The target is a carrier domain-containing protein from Pseudomonas; the sequence shown may represent a single domain of it. The binding site is largely helical, with a hydrophobic center bordered by acidic and other polar residues. The binder is a 72-residue minibinder.

Target sequence: MPTTKETIIELIKKANVVADASSLRDNLKLIDQGIDSMDIFAIMIAIQDHYQIQIPDDDIERLQTVNDLVGYIDSKQS

Starting design: NPPKGQLDAFREVMGVVKRLAEAPEISAEEILELHREMKRLMEEYREYITPEMREYAFRKFKEIAMEKLRKQ

A model of the two together, with the target as the first chain:
């Protein structure tokens, strides 16, 4: 089974917002890696659909890195 | 035909938002397709679309998309 991080990277690829999602640094903000707020929104749509969850806007604003996304999803899947 | 100016370009971008709003039921995949189309139009018309227009269109798109996903 893929890890949460592997799944998140695949969902970022699916959103088609960067050339190489596998090179994203997981501890750096997505906006500092060429992913703008519209792109982050697309990523969040893909994540919510895959995991069948709803993420409130306030939580979305705090999810700034790949690590943040992984931690959030892990917290919702337990 | 190319847009005749700022307002015409903005209307095309908001046309995507209208399509989202008018969809009685829409999948996440379809929302992502509309999102890609909106971004493409904003890039194609970047000489006409102001930062304020971009922000407005995106804010409305986001608001409507989230409402649709929460209902489904």
């Amino acid at each position: 089974m893929p890890t949460t991080k592997e799944t998140i990277i695949e969902l970022i690829k699916k959103a088609n917002v960067v050339a190489d999602a596998s090179s994203l640094r997981d501890n750096l903000k997505l906006i500092d890696q060429g992913i703008d707020s519209m792109d982050i929104f697309a990523i969040m749509i893909a994540i919510q659909d895959h995991y069948q969850i709803q993420i409130p806007d306030d939580d979305i604003e705090r999810l700034q890195t790949v690590n943040d996304l992984v931690g959030y999803i892990d917290s919702k899947q337990s | 035909n190319p847009p005749k100016g700022q307002l015409d370009a903005f209307r095309e971008v908001m046309g995507v938002v209208k399509r989202l709003a008018e969809a009685p039921e829409i999948s996440a995949e379809e929302i992502l397709e509309l999102h890609r189309e909106m971004k493409r139009l904003m890039e194609e018309y970047r000489e006409y679309i102001t930062p304020e227009m971009r922000e407005y269109a995106f804010r409305k798109f986001k608001e409507i998309a989230m409402e649709k996903l929460r209902k489904q």

In the starting design, binder helix 2 lies against target M38, D39, A42, I45, A46 and D49, while helix 3 gathers around target F41 and also reaches S37, M38, I45 and Q54. All structures and shifts in binding described here are computed predictions rather than experimental observations. Each round alters the working design, the best binder so far, and is compared with it.

## Round 1: A28->L

The change A28->L leaves predicted affinity about the same. On binder helix 2, alanine touches only target D49, whereas leucine also reaches K14, I45 and A46. Binder E29 and L32 gain contacts with target K14 and A15, respectively. The broader footprint brings no evident benefit, and A28 is retained.

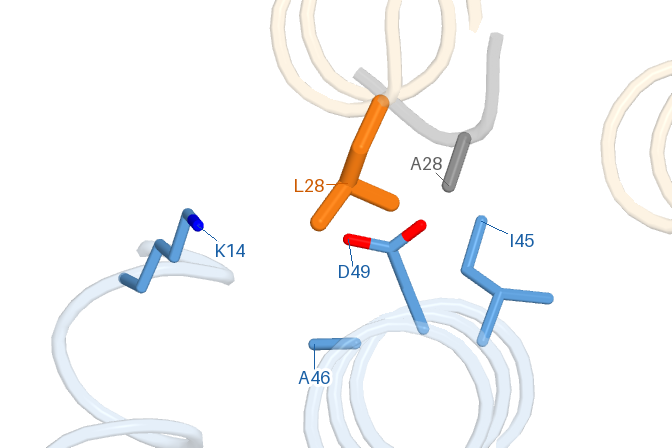
A28->L with target K14, I45, A46 and D49; in close-ups, the old side chain is gray, the new one orange and target residues blue. Throughout, dashed lines are the polar contacts of just the one model drawn; the text counts only contacts that most of the models share.

## Round 2: R54->L and F58->L

With R54->L and F58->L together on helix 3, predicted affinity is lower. Binder R54 only grazes target M38, and its replacement makes no lasting contact. Binder F58 spans target S37, M38 and F41, but leucine reaches M38 alone. Loss of the broad aromatic surface is a plausible cause, although the two changes are not tested separately. Neither is kept.

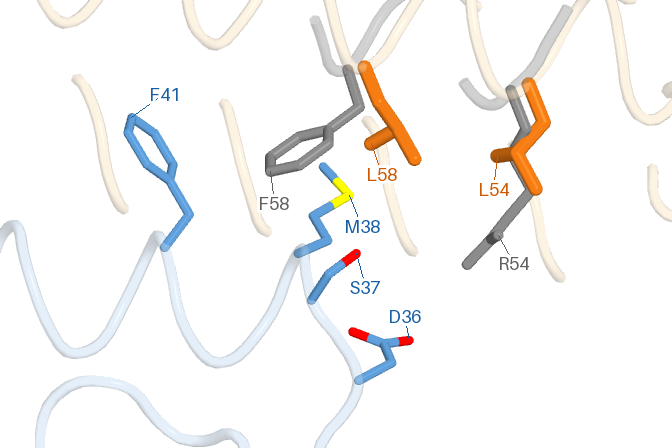
F58->L and R54->L with target D36, S37, M38 and F41.

## Round 3: L32->K

L32->K gives much lower predicted affinity. The helix 2 leucine rests on a nonpolar patch formed by target A42, I45 and A46. The lysine variant cannot be placed reliably on the target, so its contacts are unknown, but burying a charge against this patch would probably be costly. L32 stays.

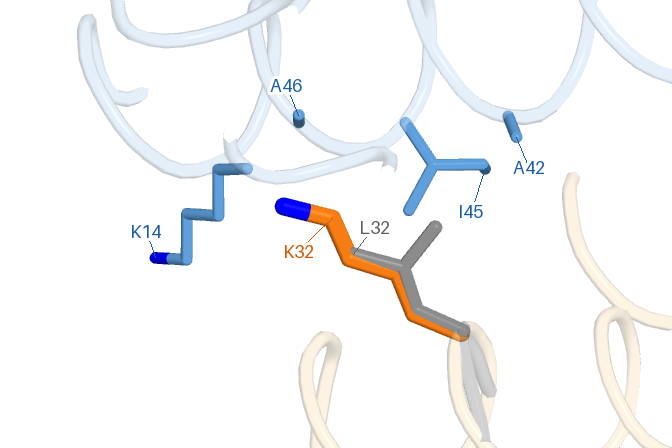
L32->K, overlaid on the earlier design's pose, with target K14, A42, I45 and A46.

## Round 4: K39->N and R70->N

When K39->N is combined with R70->N, predicted affinity is much lower. Binder K39, on helix 2, lies against target M38 and forms a salt bridge with D39; binder R70, on helix 3, touches target Q54. Asparagine is shorter than either and uncharged, and the variant has no well-defined binding mode. The missing charge pair may matter, but either change could be responsible, and both are discarded.

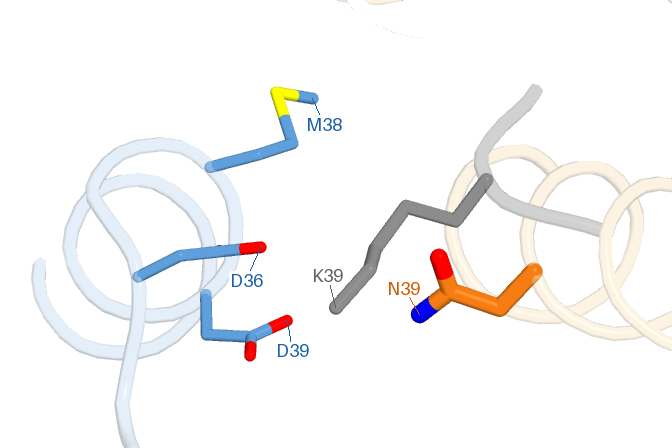
K39->N with target D36, M38 and D39.

## Round 5: H35->N and R36->Q

The helix 2 pair H35->N and R36->Q yields higher predicted affinity. Asparagine preserves the histidine's hydrogen bond to the backbone of target M38 while giving up contact with A42. Position 36 remains peripheral, brushing target A15 and N16 instead of K14 and A15. The binder's own M38 now meets target M38.

A compact amide may supply the hydrogen bond while letting neighbors settle closer, and removing arginine may ease repulsion near target K14. The contributions cannot be separated, and both changes enter the working design.

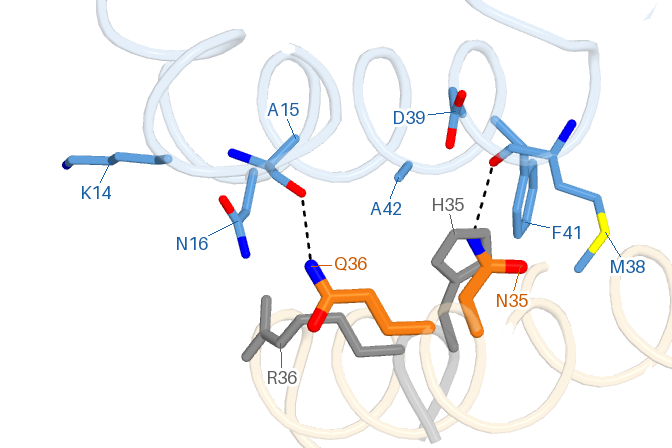
H35->N and R36->Q with target K14, A15, N16, M38, D39, F41 and A42.

## Round 6: M42->K

After M42->K, predicted affinity is essentially unchanged. Both side chains reach from helix 2 to target M38, the lysine presumably using its hydrocarbon stem. Elsewhere, binder R70 gains a hydrogen bond to the backbone of target I55 and a salt bridge with D57. These additions produce no net advantage, so M42 remains.

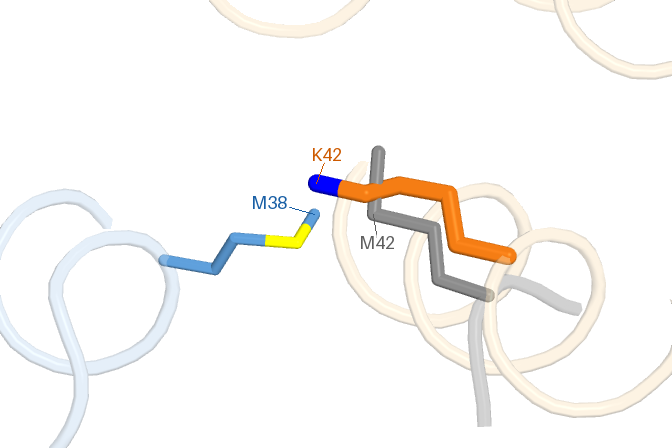
M42->K with target M38.

## Round 7: A65->L

A65->L, on helix 3, makes predicted affinity much lower. Leucine touches target F41 as alanine does, and binder I31 gains contact with target I45. However, binder M66 loses target F41 and binder L69 loses target I45. The larger side chain appears to prop its neighbors away from the surface, and alanine is kept.

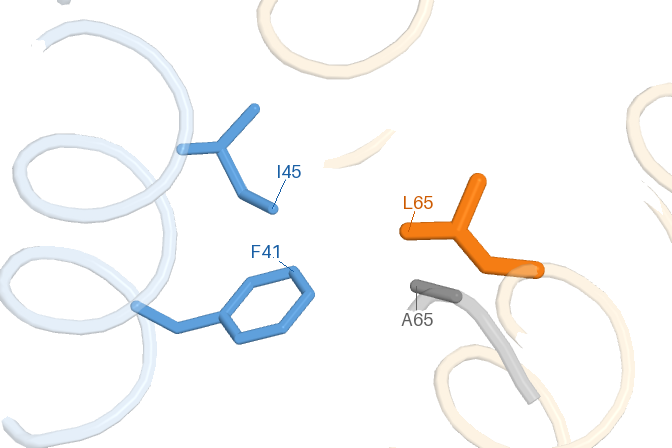
A65->L with target F41 and I45.

## Round 8: M66->Q

For M66->Q, predicted affinity is higher. Glutamine maintains this helix 3 position's contact with target F41 and adds hydrogen bonds to target Q48 and the backbone of I55. Binder I31 also meets target I45, and the backbone of binder R70 hydrogen-bonds to target Q54. The position seems to straddle the edge of the hydrophobic patch, where an amide can satisfy polar groups that methionine leaves unpaired. The change is carried forward.

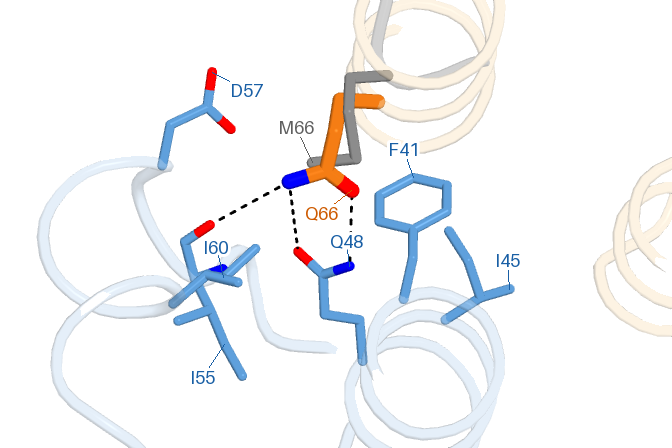
M66->Q with target F41, I45, Q48, I55, D57 and I60.

## Round 9: I31->Y

I31->Y results in much lower predicted affinity. On helix 2, isoleucine contacts target I45, while tyrosine extends to F41 and A42 as well. Binder L32 shifts from target I45 to A15, and binder Q66 gains a hydrogen bond to target D57. Meanwhile, binder N35 loses its bond to the target M38 backbone, and binder F61 parts from target F41. The ring probably crowds out more useful interactions, and it is not adopted.

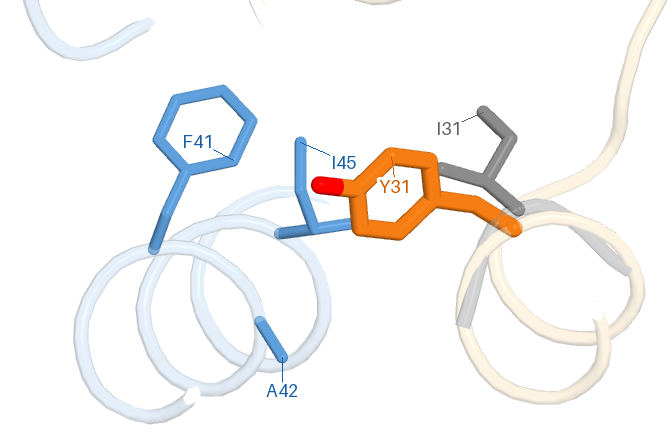
I31->Y with target F41, A42 and I45.

## Round 10: R11->E

The charge reversal R11->E has no appreciable effect on predicted affinity. Neither side chain makes a persistent target contact from this helix 1 position, which is consistent with the neutral result. The working design keeps R11.

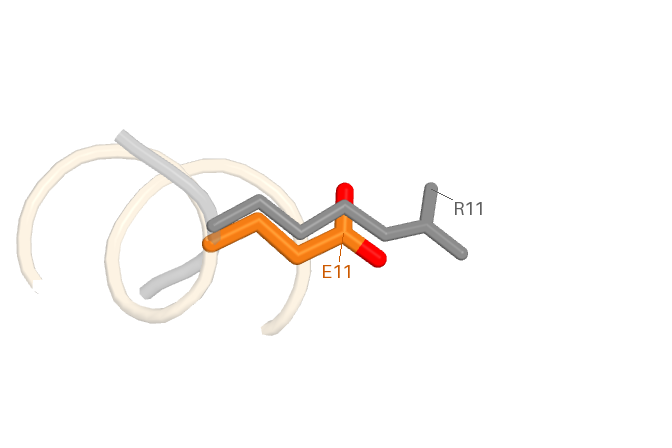
R11->E, with no target residue near enough to be drawn.

## Round 11: K39->Y

With K39->Y, predicted affinity is much lower. In the working design, binder K39 now forms salt bridges with both target D36 and D39 while lying along M38. No dependable placement emerges for the tyrosine variant. This single change isolates position 39 and suggests that a neutral ring cannot substitute for a flexible cation beside two carboxylates. Lysine is retained.

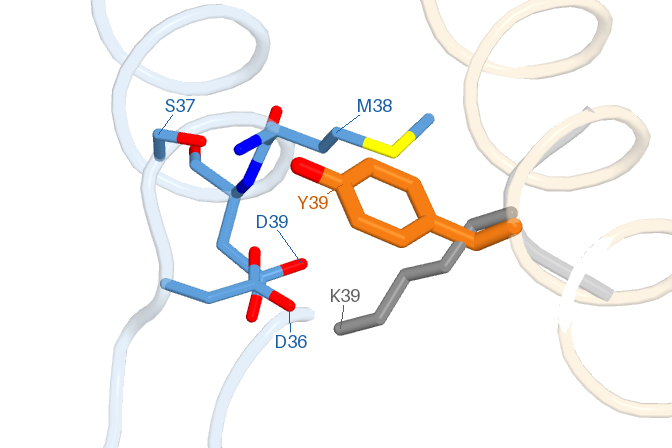
K39->Y, overlaid on the earlier design's pose, with target D36, S37, M38 and D39.

## Round 12: I31->M

I31->M leads to higher predicted affinity. Methionine contacts target I45 just as isoleucine does; binder L32 gains target A15, and the backbone of binder R70 loses its hydrogen bond to target Q54. These contacts do not clearly explain the gain. A flexible, unbranched chain may fit the space better than either branched isoleucine or bulky tyrosine. M31 joins the working design.

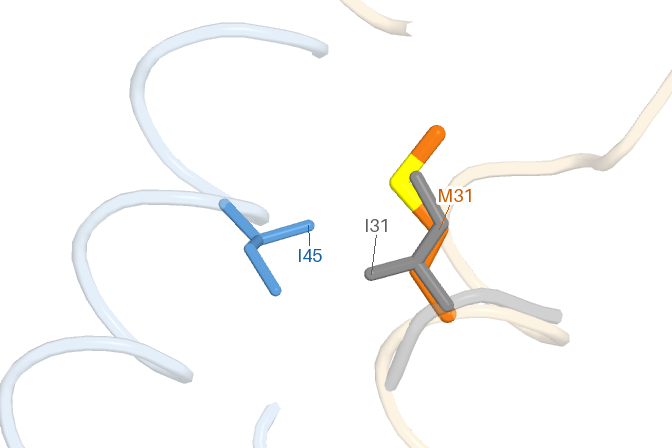
I31->M with target I45.

## Round 13: Q72->R

At the binder's C-terminus, Q72->R leaves predicted affinity roughly level. Glutamine scarcely reaches target Q52, whereas arginine rests against it and hydrogen-bonds to the backbones of target Q48, Q52 and I53. The cost of ordering and desolvating a mobile chain end may offset these bonds. The change is not kept.

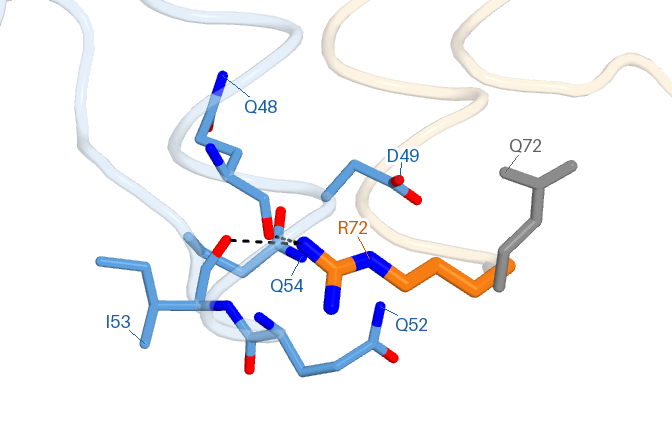
Q72->R with target Q48, D49, Q52, I53 and Q54.

## Round 14: K39->E and R70->K

Pairing K39->E with R70->K gives much lower predicted affinity. Beforehand, binder K39 bridges target D36 and D39, and binder R70 touches target Q54; afterward, the binding geometry is too uncertain to assign contacts. Glutamate would face two like charges, while R70->K conserves charge. Together with round 11, this points to position 39, although a contribution from position 70 is not excluded. Both changes are dropped.

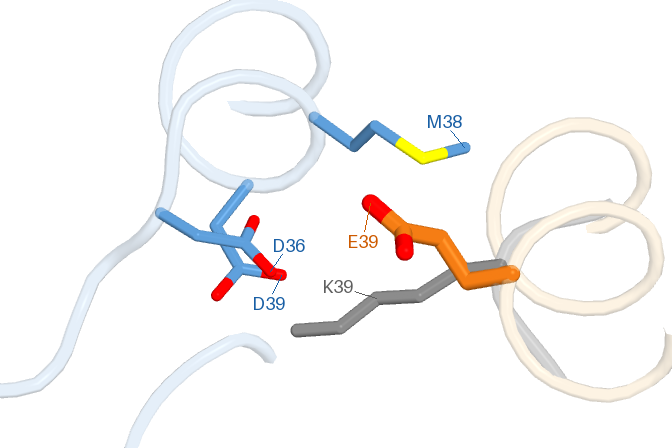
K39->E with target D36, M38 and D39.

## Round 15: Q66->R

Following Q66->R, predicted affinity is much lower. Arginine keeps contact with target F41 and forms a salt bridge with D57, but forfeits the hydrogen bonds to Q48 and the I55 backbone. Binder L69 also loses target I45 and Q48, and binder R70 loses target Q54. Accommodating the longer side chain seems to displace the end of helix 3, at a cost the new salt bridge does not repay. Q66 stays.

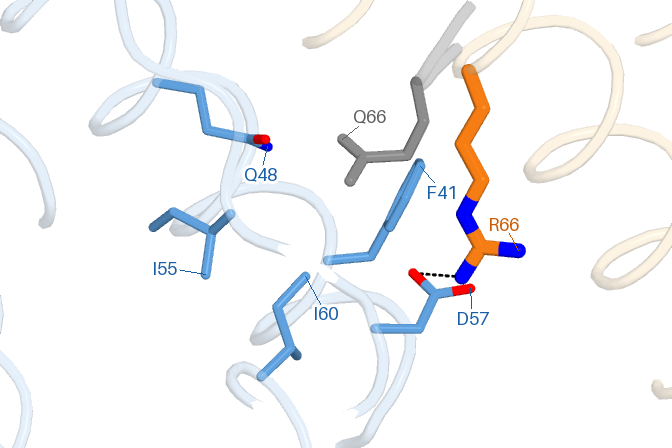
Q66->R with target F41, Q48, I55, D57 and I60.

## Round 16: F61->W

F61->W, on helix 3, makes predicted affinity lower. Both rings lie against target F41, and the only added contact is between binder K39 and target D39. The contacts leave the result unexplained, though the larger indole may fit less comfortably. Phenylalanine is retained.

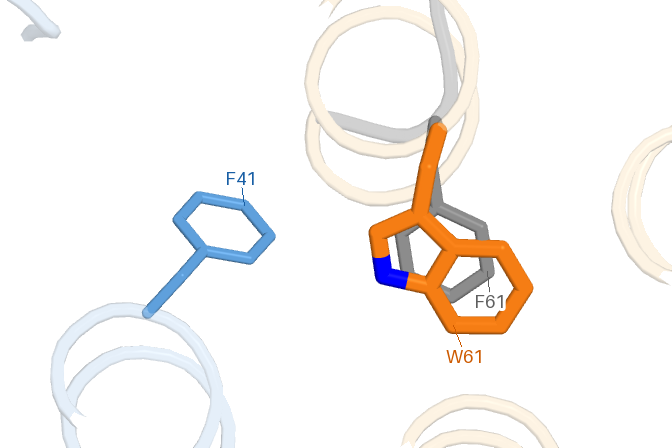
F61->W with target F41.

## Round 17: L69->S

With L69->S, predicted affinity is much lower. Near the end of helix 3, leucine covers target I45 and Q48. Serine loses both contacts and instead hydrogen-bonds through its backbone to target Q54. That bond apparently cannot replace the nonpolar burial, so L69 remains.

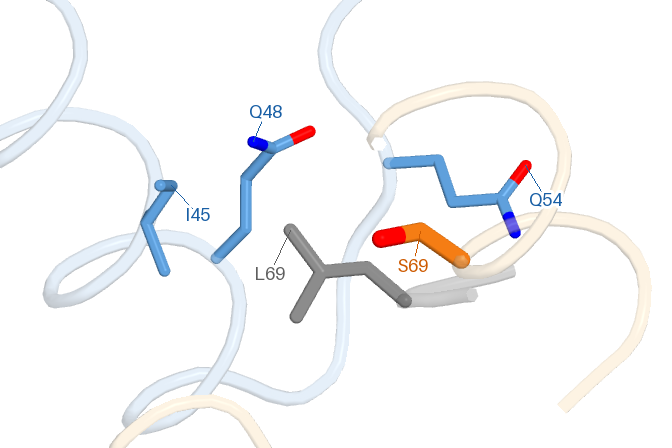
L69->S with target I45, Q48 and Q54.

## Final design and target preferences

The best design is the one reached in round 12. It carries I31->M, H35->N, R36->Q and M66->Q, its modeled interface is confident, and its predicted affinity is much higher than that of the starting design.

Final design: NPPKGQLDAFREVMGVVKRLAEAPEISAEEMLELNQEMKRLMEEYREYITPEMREYAFRKFKEIAQEKLRKQ

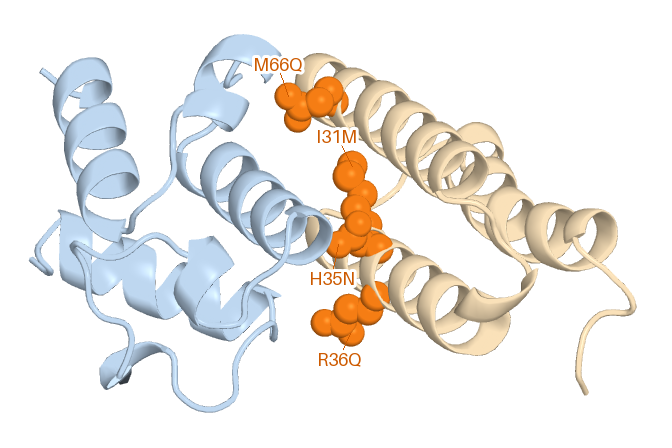
The final complex, with the target pale blue, the binder pale orange and side chains that differ from the start as orange spheres.

The predictions favor a closely fitted nonpolar surface over target M38, F41, A42 and I45. Binder F58, F61, K62 and A65 surround target F41, with phenylalanine preferred at 61, probably also at 58, and a small residue at 65. Target I45 is best served by flexible methionine at binder position 31 and leucines at 32 and 69. Binder M38 and M42 cover target M38, although lysine is tolerated at 42.

Around this center, the predictions favor specific polar partners. Binder K39 pairs with target D36 and D39, and every variant replacing it has much lower predicted affinity. Binder Q66 links target Q48 and the I55 backbone. Binder N35 and Q36, supported only as a pair, hydrogen-bond in the final model to the backbones of target M38 and N16, respectively.

The predictions disfavor oversized side chains at binder positions 31, 61 and 65, lysine at 32, loss of the positive charge at 39, arginine at 66 and a small polar residue at 69. Extra contacts from peripheral positions 28 and 72 bring no clear predicted gain, so preserving the central fit and its flanking polar bonds appears to matter more than enlarging the interface.